Designing a minibinder against 5-formyltetrahydrofolate cyclo-ligase

The target is an archaeal 5-formyltetrahydrofolate cyclo-ligase: MNKDGLRKVMIGKRNFLTKQEIFDKSKLVQQNLFSLPEFQQAKNVLSYVSFGTEVRTQDIIEHCLIEGKKVVVLFTDIQKHKLLLFKFESFELLAPSDFGIPEPNPKIAKPAKAKDLDLIIAPGLAFDEHKHRVGYGKGYFDSFLSDLKNKSPVVALAYDFQVVDSVPVEENDVKVDKIVTDKRIIE

Our starting binder is: MKKKYTKKQRKKARKLLEKSERAYASLFEAIKNNDKLTEEEKREQMQELDANFQSSKHVFQEIL

The two are predicted to dock like this:
Amino acid sequence: MNKDGLRKVMIGKRNFLTKQEIFDKSKLVQQNLFSLPEFQQAKNVLSYVSFGTEVRTQDIIEHCLIEGKKVVVLFTDIQKHKLLLFKFESFELLAPSDFGIPEPNPKIAKPAKAKDLDLIIAPGLAFDEHKHRVGYGKGYFDSFLSDLKNKSPVVALAYDFQVVDSVPVEENDVKVDKIVTDKRIIE
Amino acid sequence: MKKKYTKKQRKKARKLLEKSERAYASLFEAIKNNDKLTEEEKREQMQELDANFQSSKHVFQEIL
Repeated sequence: MNKDGLRKVMIGKRNFLTKQEIFDKSKLVQQNLFSLPEFQQAKNVLSYVSFGTEVRTQDIIEHCLIEGKKVVVLFTDIQKHKLLLFKFESFELLAPSDFGIPEPNPKIAKPAKAKDLDLIIAPGLAFDEHKHRVGYGKGYFDSFLSDLKNKSPVVALAYDFQVVDSVPVEENDVKVDKIVTDKRIIE
Repeated sequence: MKKKYTKKQRKKARKLLEKSERAYASLFEAIKNNDKLTEEEKREQMQELDANFQSSKHVFQEIL
């Protein structure tokens, strides 16, 4: 099965989750993430802001802020074809968009740099036990990770059903350092 | 893992909860007033936003 076929399968599996299942599974992922030394020791954390059926990160971000960790979030700039990094101090950063999905408020958003990060929380659609990752197909996150390959641990969050025996691998794909699921930690 | 929270962390949680209440209120109003959405799309997006808000409130209240 190629990457596009695997993406469709995993989107379909995520779409069968009820809202309650998403919250319950995300809570288990969060518990496993919080057990990691990489999380406990991190002072500057990058995370995605989850949407839809993704493993939820809102509670993770809130716990980071309360513990005094600095949080950086990423958003896609489609016009510039790249990821943008912003400091996250509260959910006041999020503004309404034309499609109703919150996005960073450009009037108050403060840019962030990747060089001070000591943990990266990564999304994805499919993973394997060798820590290969298949993303959403645009390549922006793989390019971002490639620029950081010598700096910060990368921990992916996933539902356990997103972990398969083997994913297709291409030369420019970037492995994660660990995968945290609702059932286990793959390292 | 068992969670223990200091008085400083609880004060920060209270401040963050207040900010979240304002932020979510603004987002609810933006969805409600978005003429580009159907009534069904508004309902679905408001339900998702409300679920995120209730989860956020629960996190802060467990710390307080």

Every structure and outcome here comes from computation, not from laboratory measurement.

1. We begin with S56A, in the binder's helix 2, which is predicted to strengthen binding. The serine hydrogen-bonds to target E62, whereas alanine rests against target Q58. Binder Y24 also gains contact with target F91, while binder S55 loses its hydrogen bond to target D59. A small nonpolar group may simply fit here more comfortably than a hydroxyl. This becomes the running best.

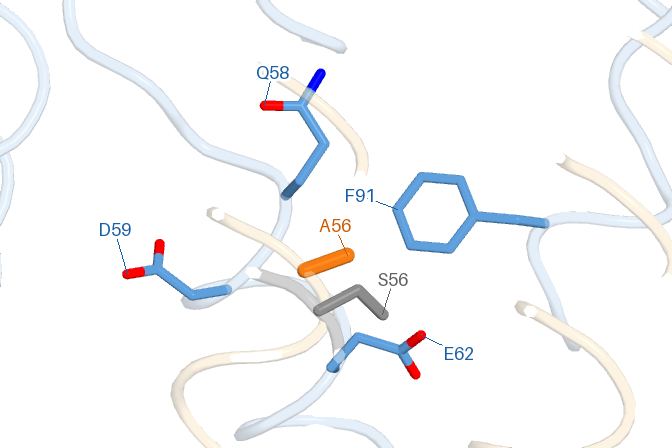
S56A near target Q58, D59, E62 and F91, with the old side chain gray, the new one orange and target residues blue. Throughout, dashed lines are the polar contacts of just the one model drawn; only those that persist from model to model count as bonds in the text.

2. N52Q, also in helix 2, is expected to enhance affinity. Both amides lie against target Q58, but only asparagine hydrogen-bonds to target R56. Glutamine's extra length may suit the space, though the contacts alone do not explain the gain. We carry it forward.

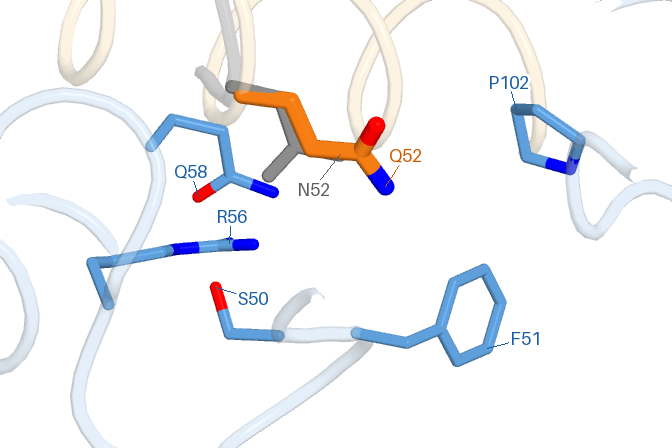
N52Q with target F51, R56, Q58 and P102.

3. A51G, next door, leaves predicted binding about the same. Alanine only grazes target K19 and R56, and glycine still grazes R56, so the methyl group seems to contribute little. The running best keeps alanine.

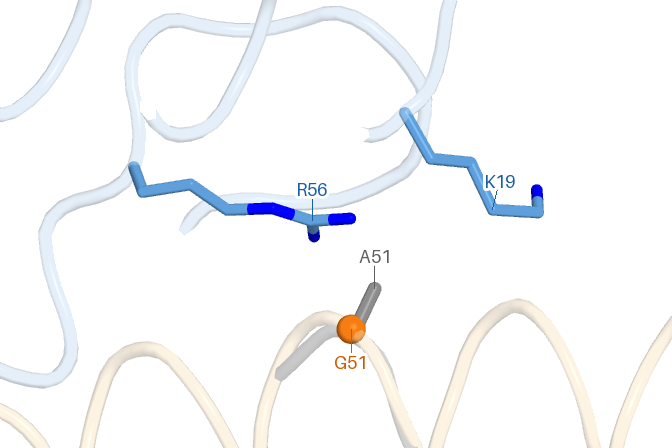
A51G with target K19 and R56.

4. Q54H, in helix 2, brings no clear predicted change. Histidine settles against target F23, which glutamine hardly reaches. Two rings are plausible partners, but this contact yields no evident benefit, and Q54 stays.

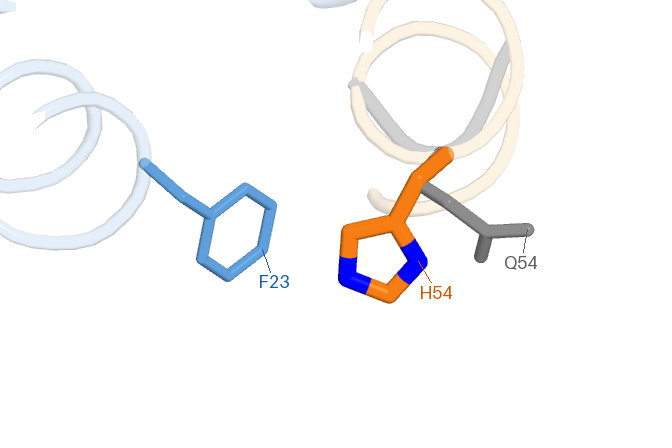
Q54H beside target F23.

5. Q52R, in helix 2, is predicted to weaken binding greatly. Glutamine sits against target Q58, but with arginine the binder can no longer be placed reliably, so we have no new contacts to read. One possibility is that a long, positive side chain fits poorly near target R56. We keep glutamine.

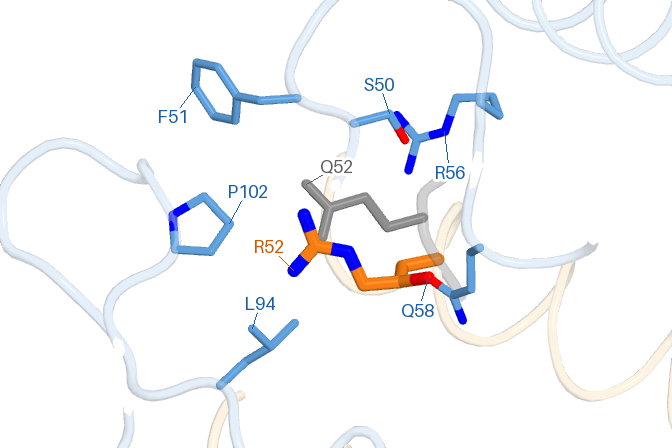
Q52R with target F51, R56, Q58 and L94.

6. I31V/D35N/Q45L gives a predicted gain. In helix 2, leucine keeps glutamine's contact with target G100 and adds target F51, a natural hydrophobic partner. In helix 1, V31 now meets target G100, while loop position 35 has no lasting contact before or after. Binder N34 gains a hydrogen bond to the backbone of target D98, and binder L37 and L49 reach target F99 and P102, respectively. Closer packing along this stretch probably helps, but we cannot credit any single substitution. All three enter the running best.

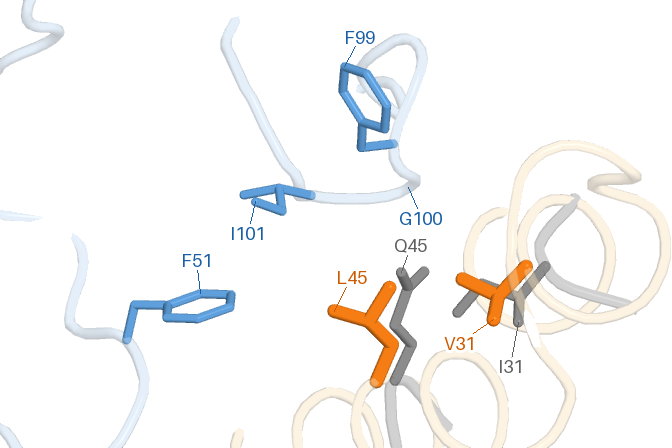
I31V/Q45L with target F51, F99, G100 and I101.

7. With Y5Q/Y24D/L45I we see a large predicted loss. Beforehand, binder loop residue Y5 brushes target H63, Y24 in helix 1 lies against target F91, and L45 in helix 2 meets target F51 and G100. The variant has no trustworthy placement. Trading an aromatic contact for a charge could be costly, as could altering leucine's shape, but this step cannot separate the causes. None is kept.

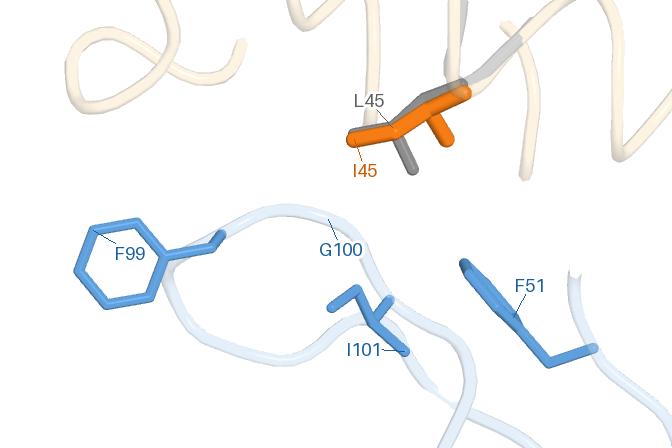
L45I, with the variant overlaid on the earlier design's pose, near target F51, F99, G100 and I101.

8. S26Y, in helix 1, is expected to leave affinity essentially unchanged. Serine has no consistent partner, while tyrosine reaches target P96. Aromatic rings often pack well against proline, yet this addition seems dispensable, and S26 stays.

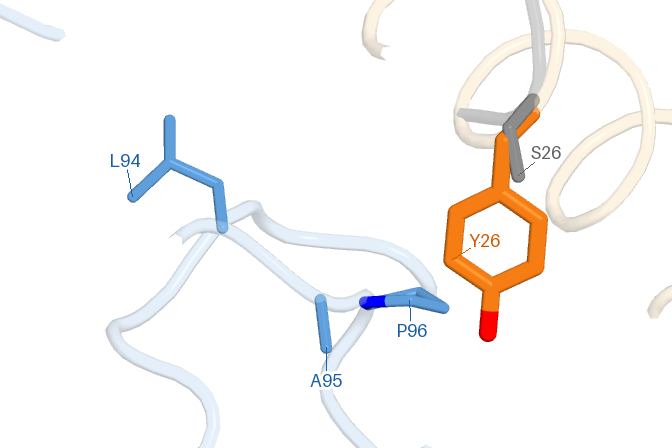
S26Y with target L94, A95 and P96.

9. L16Q/A51P/Q52I is expected to reduce affinity sharply. In the running best, L16 in helix 1 nestles against target L65 and I66; in helix 2, A51 skims target R56 and Q52 meets target Q58. The new complex is too uncertain to interpret. A polar group on a hydrophobic patch, a proline within a helix and a lost amide are all possible causes. We discard the set.

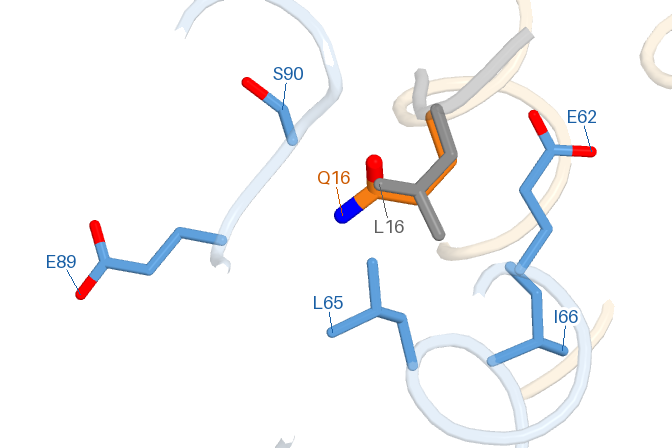
L16Q with target E62, L65, I66 and S90.

10. For K19A/Q52E/H58I, the result is a large predicted loss. In helix 1, alanine keeps lysine's contact with target E92 but loses target S90. In helix 2, position 52 trades packing against target Q58 for a salt bridge to target R56, and isoleucine loses histidine's contacts with target F23, K27 and D59. Other contacts shift too: some appear, but binder S20 and Y24 part from target E62 and F91. The salt bridge apparently cannot offset the combined disruption, and the running best stands.

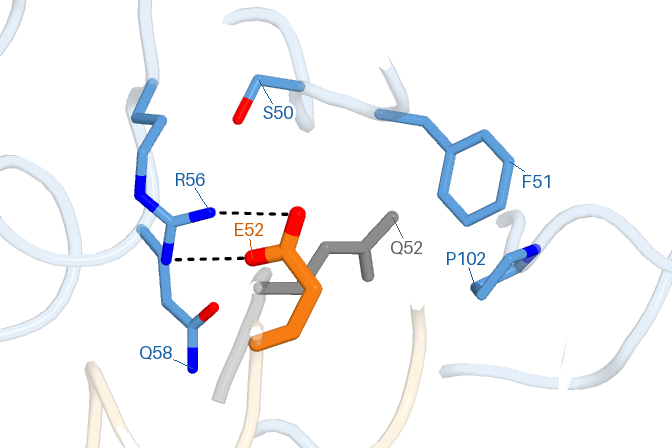
Q52E with target F51, R56, Q58 and P102.

11. Q9E, early in helix 1, makes little predicted difference. Either side chain only skirts target I66 and E67, which may be why the added charge is tolerated. We retain glutamine.

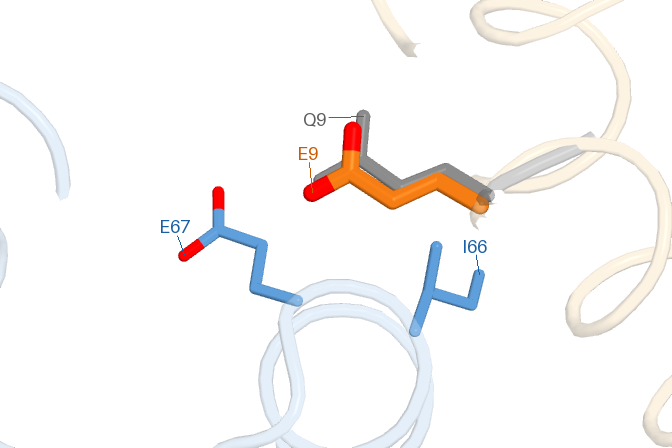
Q9E with target I66 and E67.

12. A56R, in helix 2, is predicted to weaken binding. Arginine keeps the contact with target Q58, reaches target F91 and forms a salt bridge with target E62. However, binder S20 loses its hydrogen bond to that glutamate, and binder A23 and S55 lose packing against target E92 and R56. The bulky side chain seems to gain its contacts at the expense of others, so alanine remains.

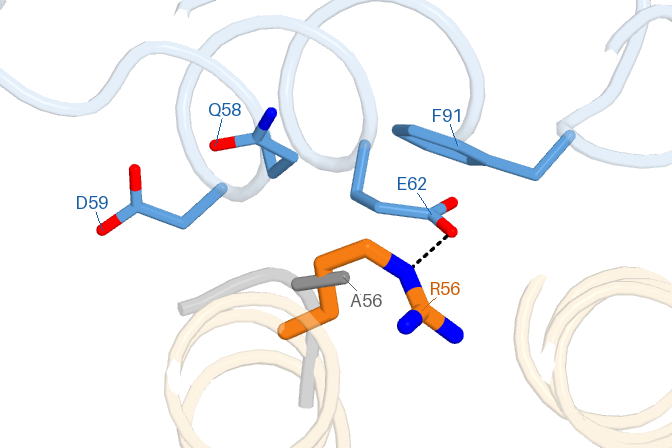
A56R with target Q58, D59, E62 and F91.

13. Q47D, in helix 2, is predicted to be roughly neutral. Both residues make only glancing contact with target K19, and no salt bridge appears despite the opposite charges. The substitution is not carried forward.

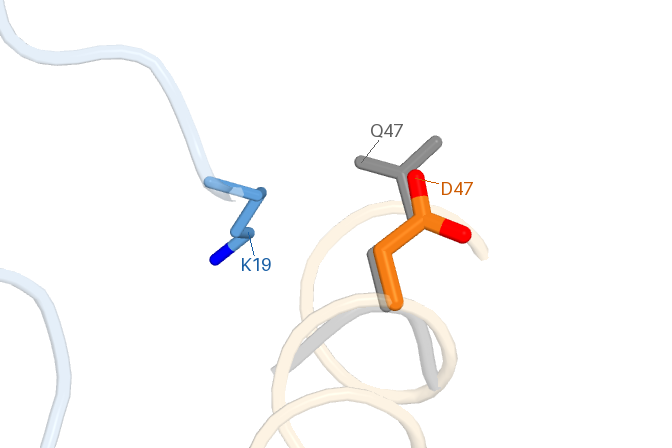
Q47D beside target K19.

14. K19I/L45K/S55G is expected to reduce affinity greatly. In helix 1, isoleucine preserves the contacts with target S90 and E92. In helix 2, K45 leaves target F51 and hydrogen-bonds to the backbone of target F99, while glycine gives up serine's packing against target R56 and its hydrogen bond to the backbone of target D59. Binder R22 also loses its salt bridge to target E92. Lost hydrophobic packing and a more flexible helix may both contribute. We keep none of these.

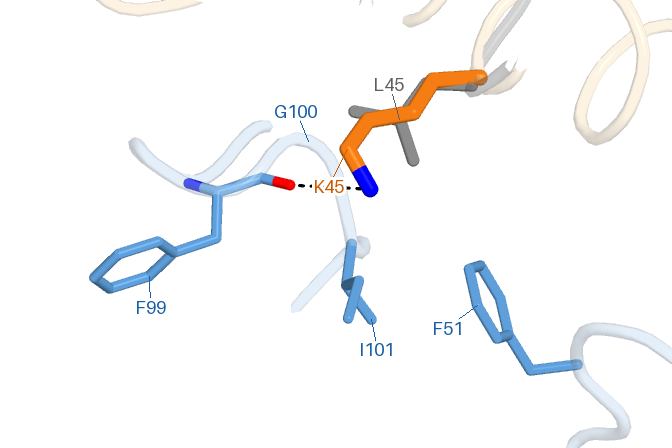
L45K with target F51, F99, G100 and I101.

15. After H58N, in helix 2, predicted affinity is much the same. Asparagine loses histidine's contact with target F23 but still meets target K27 and hydrogen-bonds to target D59, although binder S55 loses its own bond there. The amide seems an adequate stand-in, but H58 stays.

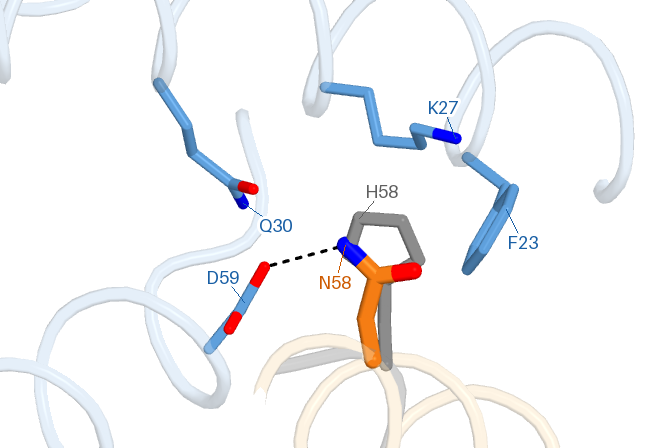
H58N with target F23, K27, Q30 and D59.

16. F60E, late in helix 2, produces no appreciable predicted change. Phenylalanine lies against target E62 and I66, whereas glutamate finds no stable partner. Perhaps other binder residues cover that patch well enough. The running best is unchanged.

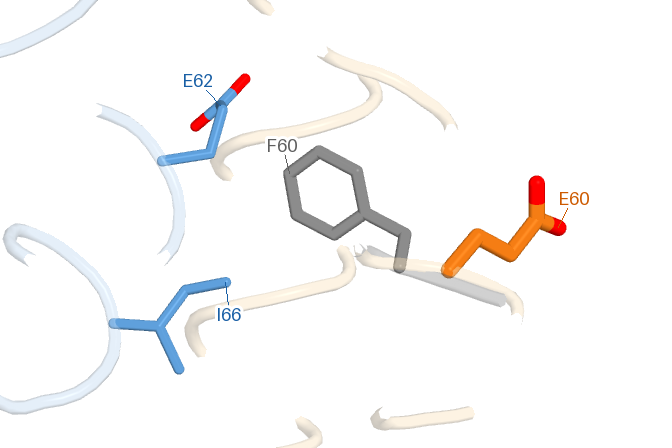
F60E with target E62 and I66.

17. L27D, in helix 1, brings a large predicted loss. Leucine fits against target A95, P96 and P102; aspartate retains only P96. Contacts shift along the helix, with binder A13, S20 and A23 losing target I66, E62 and F91, respectively. A short, charged side chain probably pays to shed water on this nonpolar surface and gets little back. Leucine stays.

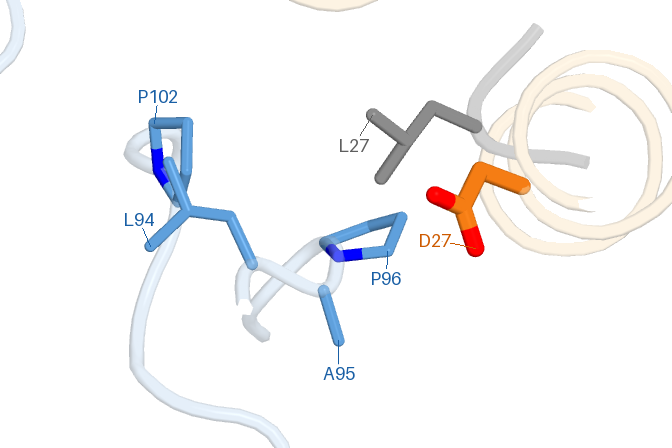
L27D with target L94, A95, P96 and P102.

18. H58A, in helix 2, is expected to leave affinity about level. Alanine still touches target F23 but loses target K27 and the hydrogen bond to target D59. The binder's own E62 forms a salt bridge with target K27, which may compensate. We keep histidine.

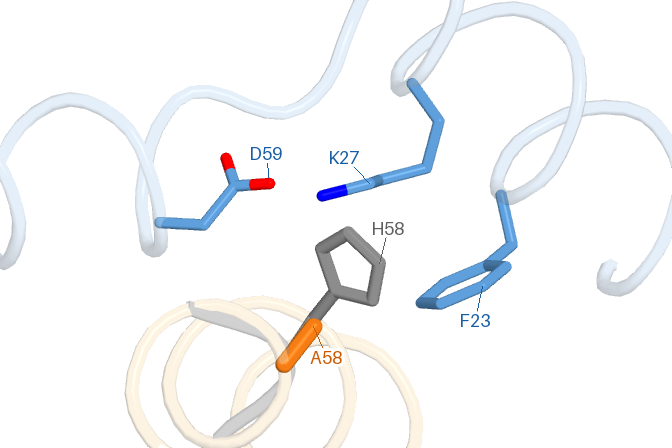
H58A with target F23, K27 and D59.

The best design overall comes from step 6 and carries I31V/D35N/Q45L/N52Q/S56A. It is predicted to bind far more strongly than the start, with a confidently modelled interface: MKKKYTKKQRKKARKLLEKSERAYASLFEAVKNNNKLTEEEKRELMQELDAQFQSAKHVFQEIL

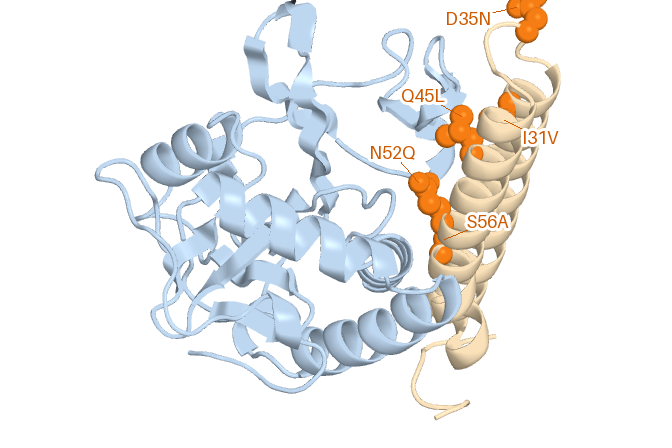
The final complex, with the target pale blue, the binder pale orange and side chains that differ from the start as orange spheres.

So what does this target want? The predictions favor hydrophobic coverage of target A95, P96 and P102, with binder L27 the clearest case. They also favor L45 and V31 around target F51 and G100, and support keeping L16 against target L65 and I66 and Y24 against target F91, though that evidence comes from combined substitutions. Beside target Q58, the preferred residues among those tried are a neutral glutamine at binder position 52 and a small alanine at 56. Binder S20, R22, N34 and E48 add polar contacts that are never tested directly.

The predictions argue against aspartate at binder position 27 and arginine at 52 or 56, while positions 9, 26, 47, 51, 54, 58 and 60 tolerate the single substitutions tried. Overall, they favor side chains that fit without disturbing the rest of the interface; an added contact, even a salt bridge, need not improve predicted binding.